The target is a bacterial response regulator transcription factor.

Target sequence: MLLTTVLIADFEKAGRATCQRLLQLEKKIKVVGEARCGLEAMTAAAKLKPRVLLLDPSGVEGEGVYLVSTILEKSPKTRIILLSERASDADILDALSQGALGYLTKPALSTYLTKAVRAVAAGEAWVPRRMVGRLIDQLAPGQA

Starting binder: RRRRRRRRSPAEREELARRVRRRYRRYARSGGGTAASRLARRFLTILYALLAALRSRDDDDDDDYFSFRVDESEFEAAV

Backbone model:
């Protein structure tokens, strides 16, 4: 079994600490770094080439979508899970359309973070279940 | 009581799969090397993988999250 490397990018210190605490319980997951803002996240991802990036974009005004695609240009094999306190359907669709493979709300971290990291590291997408229908709706005739 | 959207029939899902493949081919033909085209094709790969997962798995899981395998190479071979 391969070791899954994780970079945690979140402006909030409490958010980073929560992810670190939950993931440190897992023998096959290693947090290799933290980032406090978009620039630090881009720099750390390019340097560390983590398997999974946990990214809360809320500290980056108007640029969250560009941040995902920019990070993927610098570390193309990195798989990104966006974290947020709340998630609208539009926010989740935007994240996936820009290259994220996962989306997870912060209230769900204690239950799902480890499962989501493992799934995404293994090549799976990870989405809220309500998004199954919303994603299918993207293929309706009026959608180009 | 859980509230669910009406599930699409197998025929409806096959039509959607055809739309995904057609859109993917269009992006590949018209601008295959651009960053925008690559992101669009990646998103279409996710949608195709979701449709495949719904055909091959019984969706009776009550978890708040759904995960499914995404394999771009398999999708490209199917296009």
């Amino acid at each position: 079994m391969l070791l899954t490397t994780v970079l945690i990018a979140d402006f909030e210190k409490a958010g980073r600490a929560t992810c670190q605490r939950l993931l440190q319980l897992e023998k096959k997951i290693k947090v290799v770094g933290e980032a406090r803002c978009g620039l630090e996240a881009m720099t750390a991802a390019a340097k560390l080439k983590p398997r999974v990036l946990l990214l809360d974009p809320s500290g980056v005004e108007g640029e969250g979508v560009y941040l995902v695609s920019t990070i993927l240009e610098k570390s193309p094999k990195t798989r990104i899970i966006l974290l947020s306190e709340r998630a609208s359907d539009a926010d989740i669709l935007d994240a996936l359309s820009q290259g994220a493979l996962g989306y997870l709300t912060k209230p769900a971290l204690s239950t799902y973070l480890t499962k989501a990291v493992r799934a995404v590291a293994a090549g799976e997408a990870w989405v809220p279940r309500r998004m199954v229908g919303r994603l299918i709706d993207q293929l309706a005739p009026g959608q180009a | 009581r859980r509230r669910r959207r009406r599930r699409r029939s197998p025929a409806e899902r096959e039509e959607l799969a055809r739309r995904v493949r057609r859109r993917y081919r269009r992006y590949a033909r018209s601008g295959g090397g651009t960053a925008a085209s690559r992101l669009a094709r990646r998103f279409l790969t996710i949608l195709y993988a979701l449709l495949a997962a719904l055909r091959s798995r019984d969706d009776d899981d009550d978890d708040d999250y759904f995960s499914f395998r995404v394999d771009e190479s398999e999708f490209e071979a199917a296009v």

All structures here are predicted, and every effect on binding is a computer model's judgment of the interface, not a measurement.

Problem: Binder Arg5 forms a salt bridge with target Asp137, and Leu16 packs against target Leu139. Asp64 contacts target Tyr112 and Arg129, while Arg69 grazes the surface. How does Arg5Asn + Leu16Arg + Asp64Ser + Arg69His compare with the starting binder, the first incumbent?

Solution: It scores far below. Ser64 keeps both partners, but Asn5 and Arg16 make no steady contact and the pose shifts. Losing a salt bridge and a hydrophobic contact together may explain this.

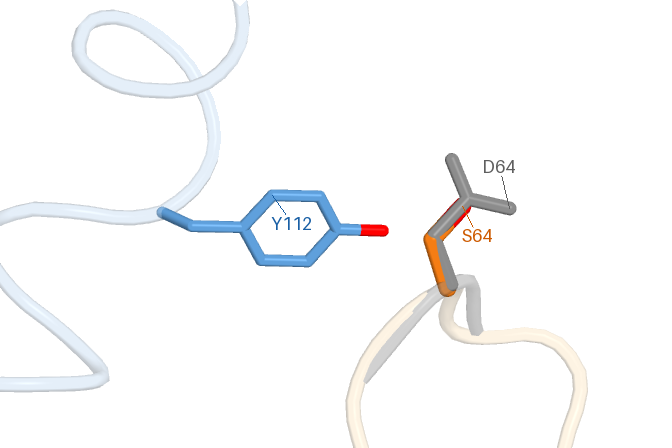
Asp64Ser beside target Tyr112, with the old side chain gray, the new one orange and the target blue. Throughout, dashed lines are the polar contacts of just the one model drawn; some don't hold up in repeat predictions, and the text doesn't count them.

Problem: Arg23, in the binder's first helix, hydrogen-bonds to the target backbone at Gln138 and Gln143. Leu39, in the second helix, touches target Ser69 and Gln98. What does Arg23Trp + Leu39Tyr do?

Solution: The modelled interaction gets much weaker. Tyr39 reaches target Tyr66 and hydrogen-bonds to target Ser69, but Trp23 loses contact. The new bond apparently cannot replace arginine's long polar reach.

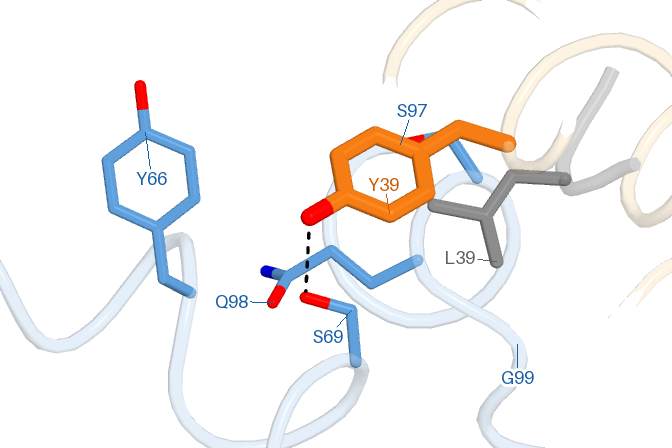
Leu39Tyr near target Tyr66, Ser69 and Gln98.

Problem: Leu50, in the second helix, packs against target Val132, Leu135 and Ile136, and loop residue Asp61 brushes target Arg129. How does Leu50Trp + Asp61Ser fare?

Solution: It underperforms badly in silico. Both positions keep their partners, but binder Leu54 loses target Ile136 and binder Phe66 loses target Val132. The bulky indole probably crowds its neighbours off this hydrophobic patch.

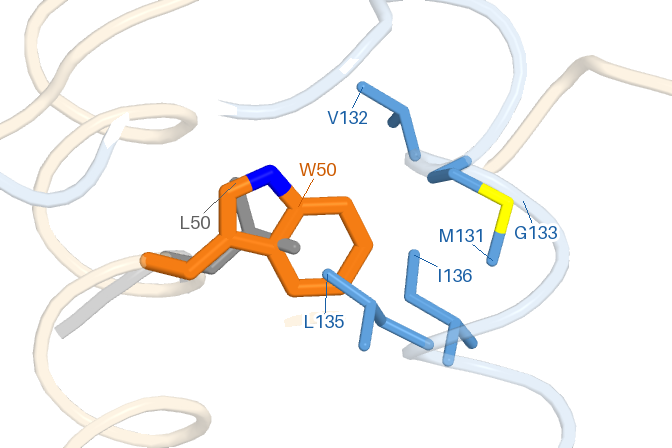
Leu50Trp against target Val132, Leu135 and Ile136.

Problem: Ile46 touches target Leu101. Tyr65, on the binder's strand, lies among target Leu104, Ala108, Tyr112 and Trp126 and hydrogen-bonds to Thr105. What follows from Ile46Met + Tyr65Gln?

Solution: The mutant scores about level, so the incumbent stays. Met46 reaches target Leu96 and Ala125, while Gln65 packs less widely but hydrogen-bonds to target Trp126. These contacts may make up for the missing ring.

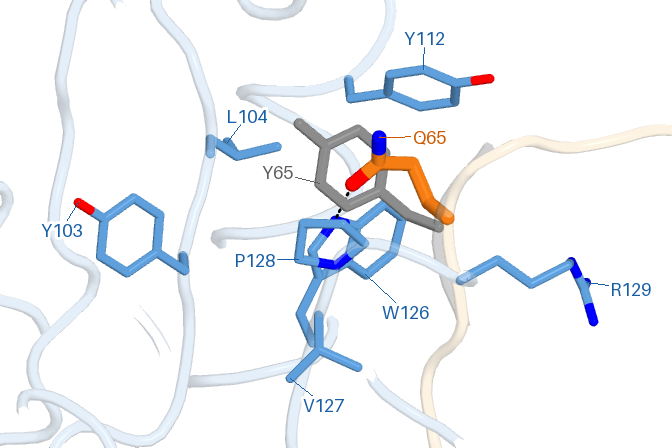
Tyr65Gln among target Leu104, Tyr112 and Trp126.

Problem: Binder Phe66 and Phe68 pair through their backbones with target Val127 and Ala125, and their rings cover target Val132 and Ala125. What about Phe66Gly + Phe68Gln?

Solution: The mutant is far less likely to bind, by the model, which cannot place it reliably. Both rings are gone and glycine favors strands poorly, so the pairing plausibly loses its support.

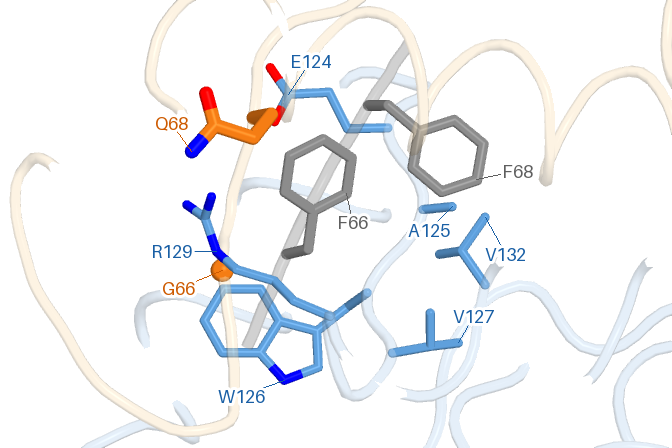
Phe66Gly + Phe68Gln near target Ala125, Val127 and Val132.

Problem: Arg8, in the binder's opening loop, touches target Ile136 and pairs with Asp137. Binder Arg69 skims target Glu124. How does Arg8Phe + Arg69Ile score?

Solution: It roughly ties and is not kept. Phe8 still packs against target Ile136, and Ile69 rests on target Glu124. The lost salt bridge seems dispensable, or is offset by packing.

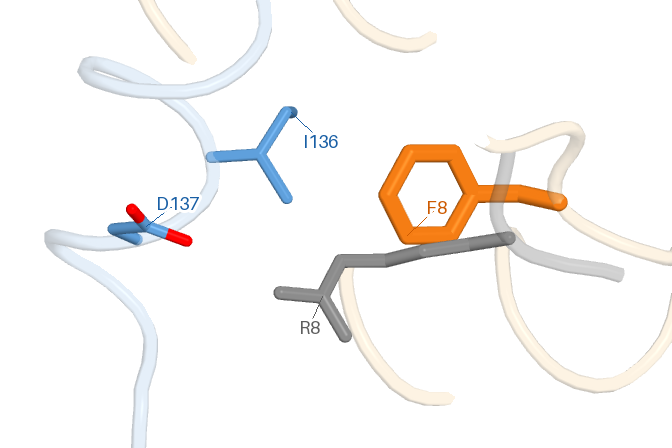
Arg8Phe beside target Ile136 and Asp137.

Problem: Arg8 still contacts target Ile136 and Asp137, while Ala35, in the second helix, scarcely reaches target Glu73. What does Arg8Leu + Ala35Arg bring?

Solution: It outperforms in silico and becomes the incumbent. Leu8 keeps the contact with target Ile136, and Arg35 forms a salt bridge with target Glu73. Each suits its partner chemically, so either could contribute.

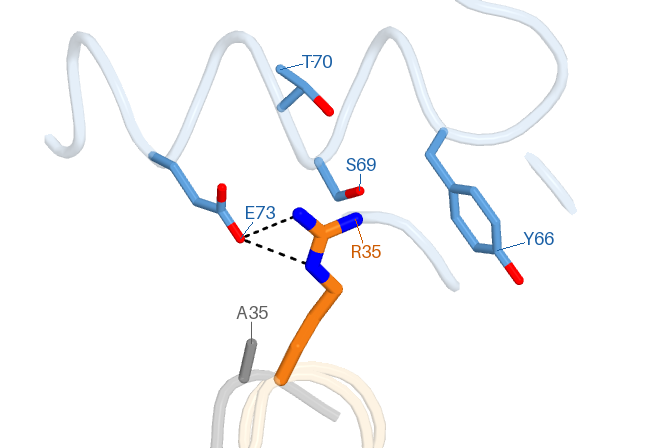
Ala35Arg near target Ser69 and Glu73.

Problem: Binder Arg42 hydrogen-bonds to the backbone of target Gly99, and Leu54 covers target Val132 and Ile136. Asp64 and Tyr65 both touch target Tyr112. How does Arg42Tyr + Leu54Phe + Asp64Glu + Tyr65Glu compare?

Solution: It is predicted to bind more weakly. Phe54 keeps its partners, but Tyr42 loses the hydrogen bond and Glu64 leaves target Tyr112. Glu65 makes contacts like those of the earlier glutamine, though its charge may suit these nonpolar surroundings less well.

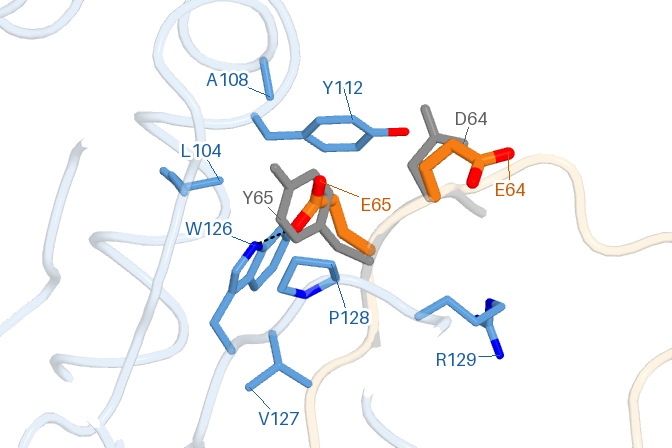
Asp64Glu + Tyr65Glu near target Tyr112, Trp126 and Arg129.

Problem: Binder Arg35 pairs with target Glu73, and Leu39 touches target Ser69 and Gln98. Asp60 and Asp64 hydrogen-bond through their backbones to target Arg129. What happens with Arg35Ala + Leu39Arg + Asp60Glu + Asp64Pro?

Solution: The modelled interaction is essentially unchanged, and the incumbent stays. Arg39 and Pro64 keep the old contacts, Glu60 only grazes the target, and Ala35 gives up the salt bridge. That bridge therefore appears inessential, at least alongside these substitutions.

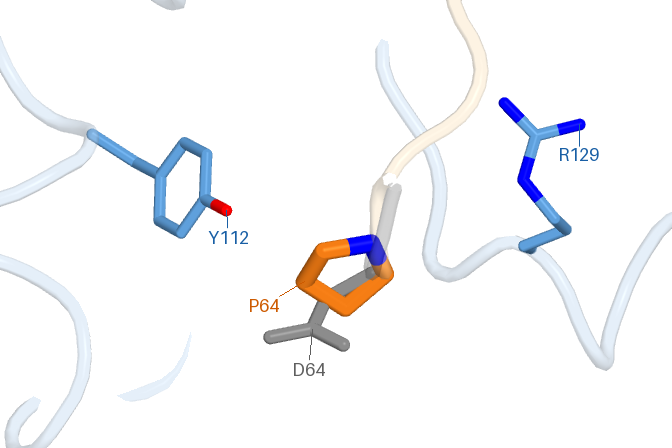
Asp64Pro beside target Tyr112 and Arg129.

Problem: Binder Arg2 has no lasting target contact, and the backbone of loop residue Asp63 hydrogen-bonds to target Arg129. What is the effect of Arg2Tyr + Asp63Glu?

Solution: The score barely moves, and neither substitution is kept. Tyr2 stays clear of the target. The longer Glu63 adds a hydrogen bond to target Tyr112, perhaps too exposed to matter much.

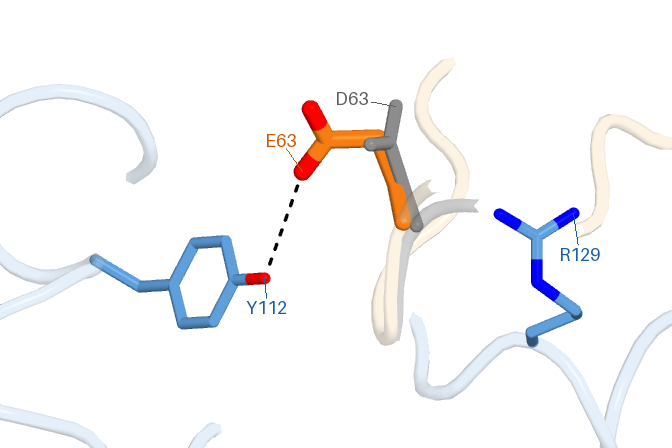
Asp63Glu near target Tyr112 and Arg129.

Problem: On the second helix, Leu39 touches target Ser69 and Gln98, and Leu51 touches target Leu139. On the strand, Tyr65 and Phe68 pack against target Trp126 and Ala125, respectively. How does Leu39Tyr + Leu51Trp + Tyr65Ile + Phe68Lys do?

Solution: It scores far below the incumbent, with no trustworthy bound arrangement. Enlarging two helix residues while removing two strand rings may disturb both surfaces, but no single substitution can be blamed.

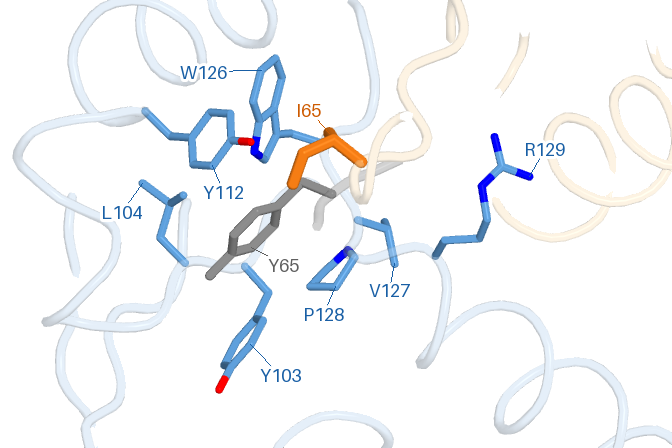
Tyr65Ile among target Leu104, Tyr112 and Trp126.

Problem: Binder Arg4 and Arg22 lack steady contacts, and Arg35 pairs with target Glu73. Phe43, in the second helix, sits among target Leu96, Ser97, Leu135 and Gln138. What comes of Arg4Leu + Arg22Tyr + Arg35Glu + Phe43Tyr?

Solution: Predicted binding is much weaker. Leu4 and Tyr22 add little, Glu35 puts a negative charge beside target Glu73, and Tyr43 loses target Gln138. Repulsion, or a hydroxyl in a largely nonpolar site, could be responsible.

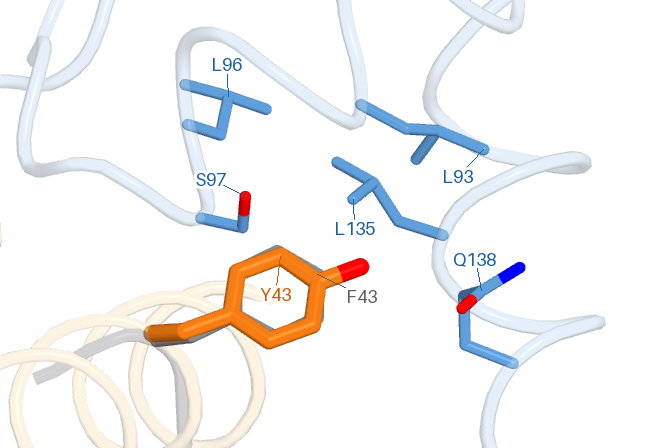
Phe43Tyr among target Leu96, Ser97, Leu135 and Gln138.

Problem: Binder Arg19 hydrogen-bonds to the backbone of target Leu139, and Leu50 packs against target Val132 and Leu135. Arg22 and Arg69 make little or no contact. How does Arg19Asn + Arg22Lys + Leu50Lys + Arg69Lys fare?

Solution: It underperforms heavily in silico, and the model finds no dependable placement. Putting lysine's charge into the hydrophobic patch at position 50 is the likeliest cause, though it is not tested alone.

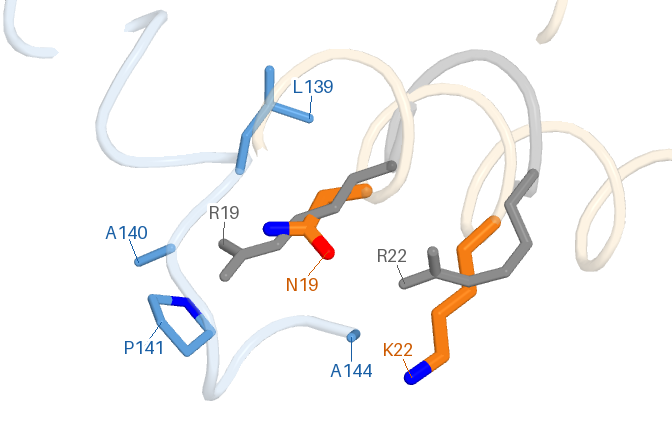
Arg19Asn + Arg22Lys laid onto the incumbent's pose, near target Leu139 and Pro141.

Problem: Binder Asp64 rests on target Tyr112 and pairs backbones with target Arg129, while Arg69 brushes target Gly123 and Glu124. What does Asp64Arg + Arg69Met do?

Solution: It scores on a par with the incumbent, which stays. Arg64 keeps both contacts, and Met69 packs against the residues arginine brushed. Tolerating a charge reversal suggests that position 64 works largely through its backbone.

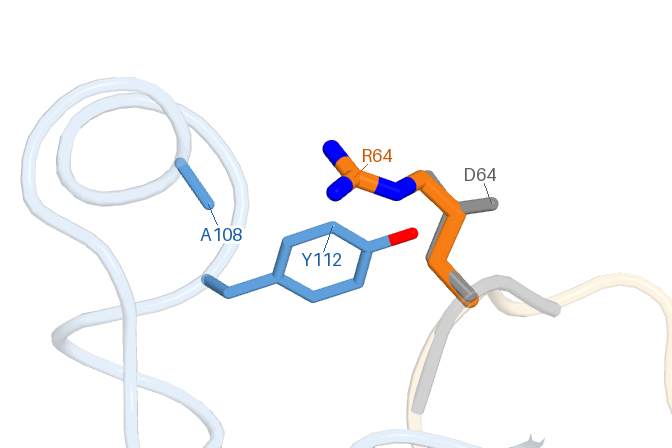
Asp64Arg beside target Ala108 and Tyr112.

Problem: Binder Arg42 bonds to the backbone of target Gly99, and Leu50 covers target Val132 and Leu135. What about Arg42Glu + Leu50Ala?

Solution: The modelled interaction weakens sharply. Glu42, unable to donate a side-chain hydrogen bond, loses contact, and Ala50 reaches only target Leu135. Alanine probably underfills the site that tryptophan seemed to crowd.

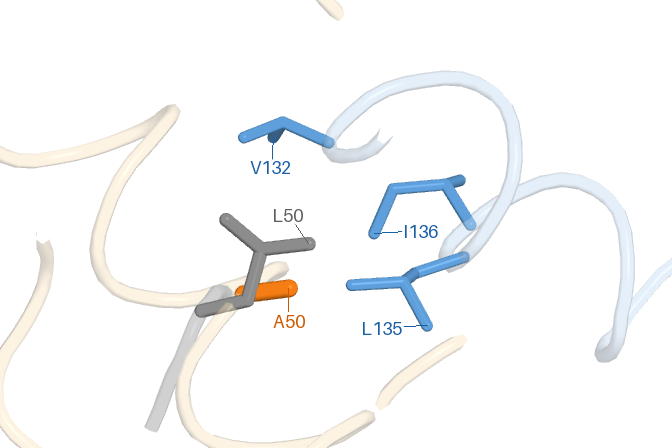
Leu50Ala near target Val132, Leu135 and Ile136.

Problem: Binder Arg23 now only grazes target Gln138 and Gln143, and Phe68 lies on target Ala125. How does Arg23Tyr + Phe68Leu compare?

Solution: It scores far lower. Tyr23 makes no steady contact, and Leu68 keeps the backbone pairing but packs against target Val127 instead. Binder Phe43 also loses target Leu135, suggesting that the disturbance spreads to the helix packing.

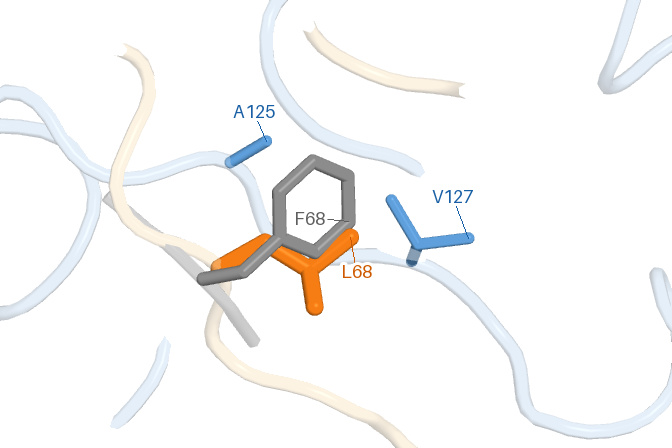
Phe68Leu near target Ala125 and Val127.

Problem: Binder Asp64 touches target Tyr112, and Phe66 packs against target Arg129 and Val132. What follows from Asp64Asn + Phe66Asp?

Solution: The mutant is predicted to bind far more weakly. Asn64 leaves target Tyr112, while Asp66 keeps its contacts and gains a salt bridge with target Arg129. Since position 64 accepts varied residues, the likelier cost is replacing a hydrophobic ring with a charge beside target Val132.

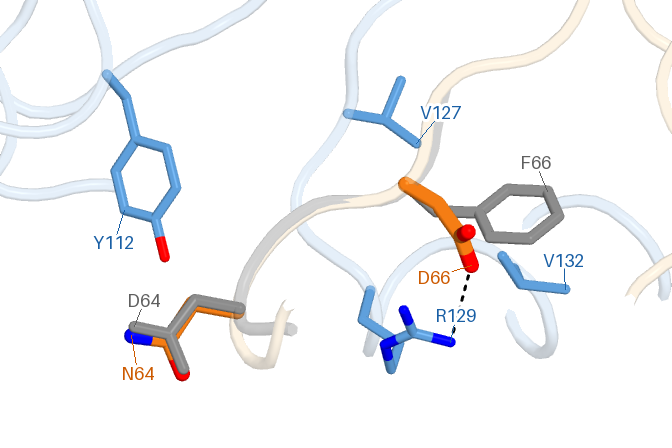
Asp64Asn + Phe66Asp near target Tyr112, Arg129 and Val132.

Problem: Binder Leu16 touches target Leu139, and Arg22, in the same helix, has no steady partner. Asp61 skims target Arg129, and Phe68 covers target Ala125. How does Leu16Ser + Arg22Pro + Asp61Val + Phe68Tyr score?

Solution: It falls far below the incumbent. Val61 and Tyr68 keep similar contacts, but Ser16 lets go of target Leu139, and binder Arg19 loses its hydrogen bond there. Lost packing and a helix-breaking proline could both loosen the first helix.

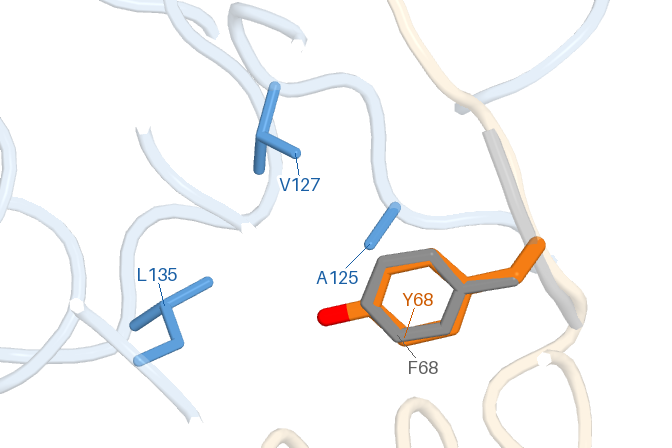
Phe68Tyr near target Ala125, Val127 and Leu135.

Problem: Val20, in the first helix, touches target Leu139. In the binder's acidic loop, Asp61 grazes target Arg129, while Asp63 and Asp64 bond to it through their backbones. What does Val20Ala + Asp61Ser + Asp63Glu + Asp64Pro give?

Solution: It is predicted to bind more tightly and becomes the incumbent. Ala20, Ser61 and Pro64 keep their partners, and Glu63 hydrogen-bonds to target Tyr112. Alanine may steady the helix and proline the loop. However, Glu63 and Pro64 each appeared earlier in a mutant that only tied, so the contacts alone do not explain the gain.

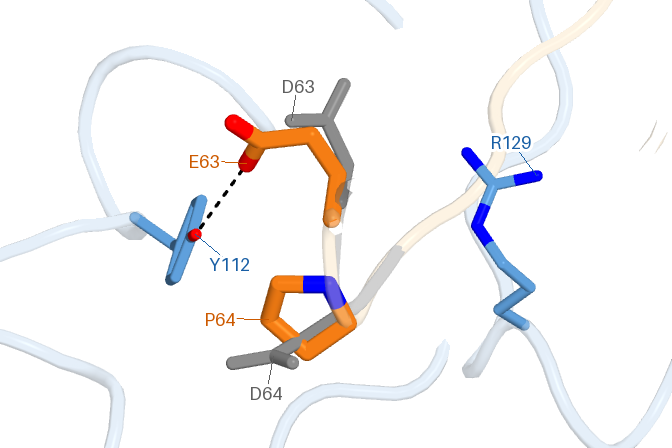
Asp63Glu + Asp64Pro beside target Tyr112 and Arg129.

This mutant is the best design overall. It carries Arg8Leu + Val20Ala + Ala35Arg + Asp61Ser + Asp63Glu + Asp64Pro and scores above the start, with a confidently predicted interface.

Final binder: RRRRRRRLSPAEREELARRARRRYRRYARSGGGTRASRLARRFLTILYALLAALRSRDDDSDEPYFSFRVDESEFEAAV

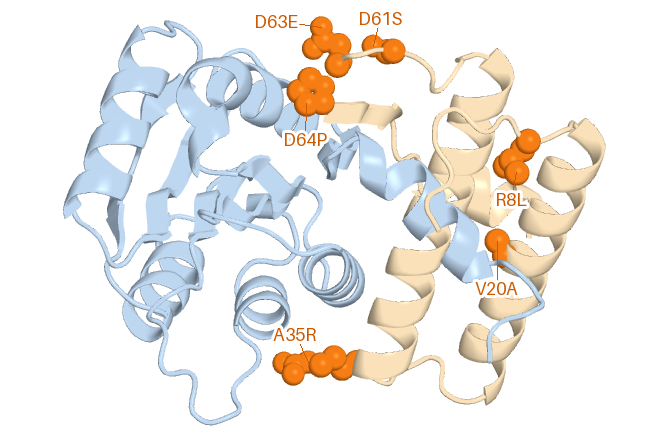
The final complex, with the target pale blue, the binder pale orange and the changed side chains as orange spheres.

The predictions favor a binder that lays a strand along target residues 123 to 129 and covers the neighbouring hydrophobic patch with a helix. On the strand, they favor phenylalanine at binder positions 66 and 68. Tyr65 makes broad contacts, although glutamine is tolerated there alongside Met46. On the helix, they favor Phe43 and a mid-sized nonpolar residue at position 50, with Leu47 and Leu54 completing the cover over target Val132, Leu135, Ile136 and Leu139.

At the edges, the better-scoring designs keep binder Leu16 against target Leu139, and arginine at 23 and 42 near the target backbone. Binder positions 8, 64 and 69 accept varied side chains, and position 35 accepts arginine or alanine. Because the substitutions come in groups, these preferences are inferences. The predictions argue against charge at binder positions 16, 50 or 66, a much larger or smaller residue at 50, an acid facing target Glu73, proline within the first helix, and trading hydrophobic packing for a salt bridge.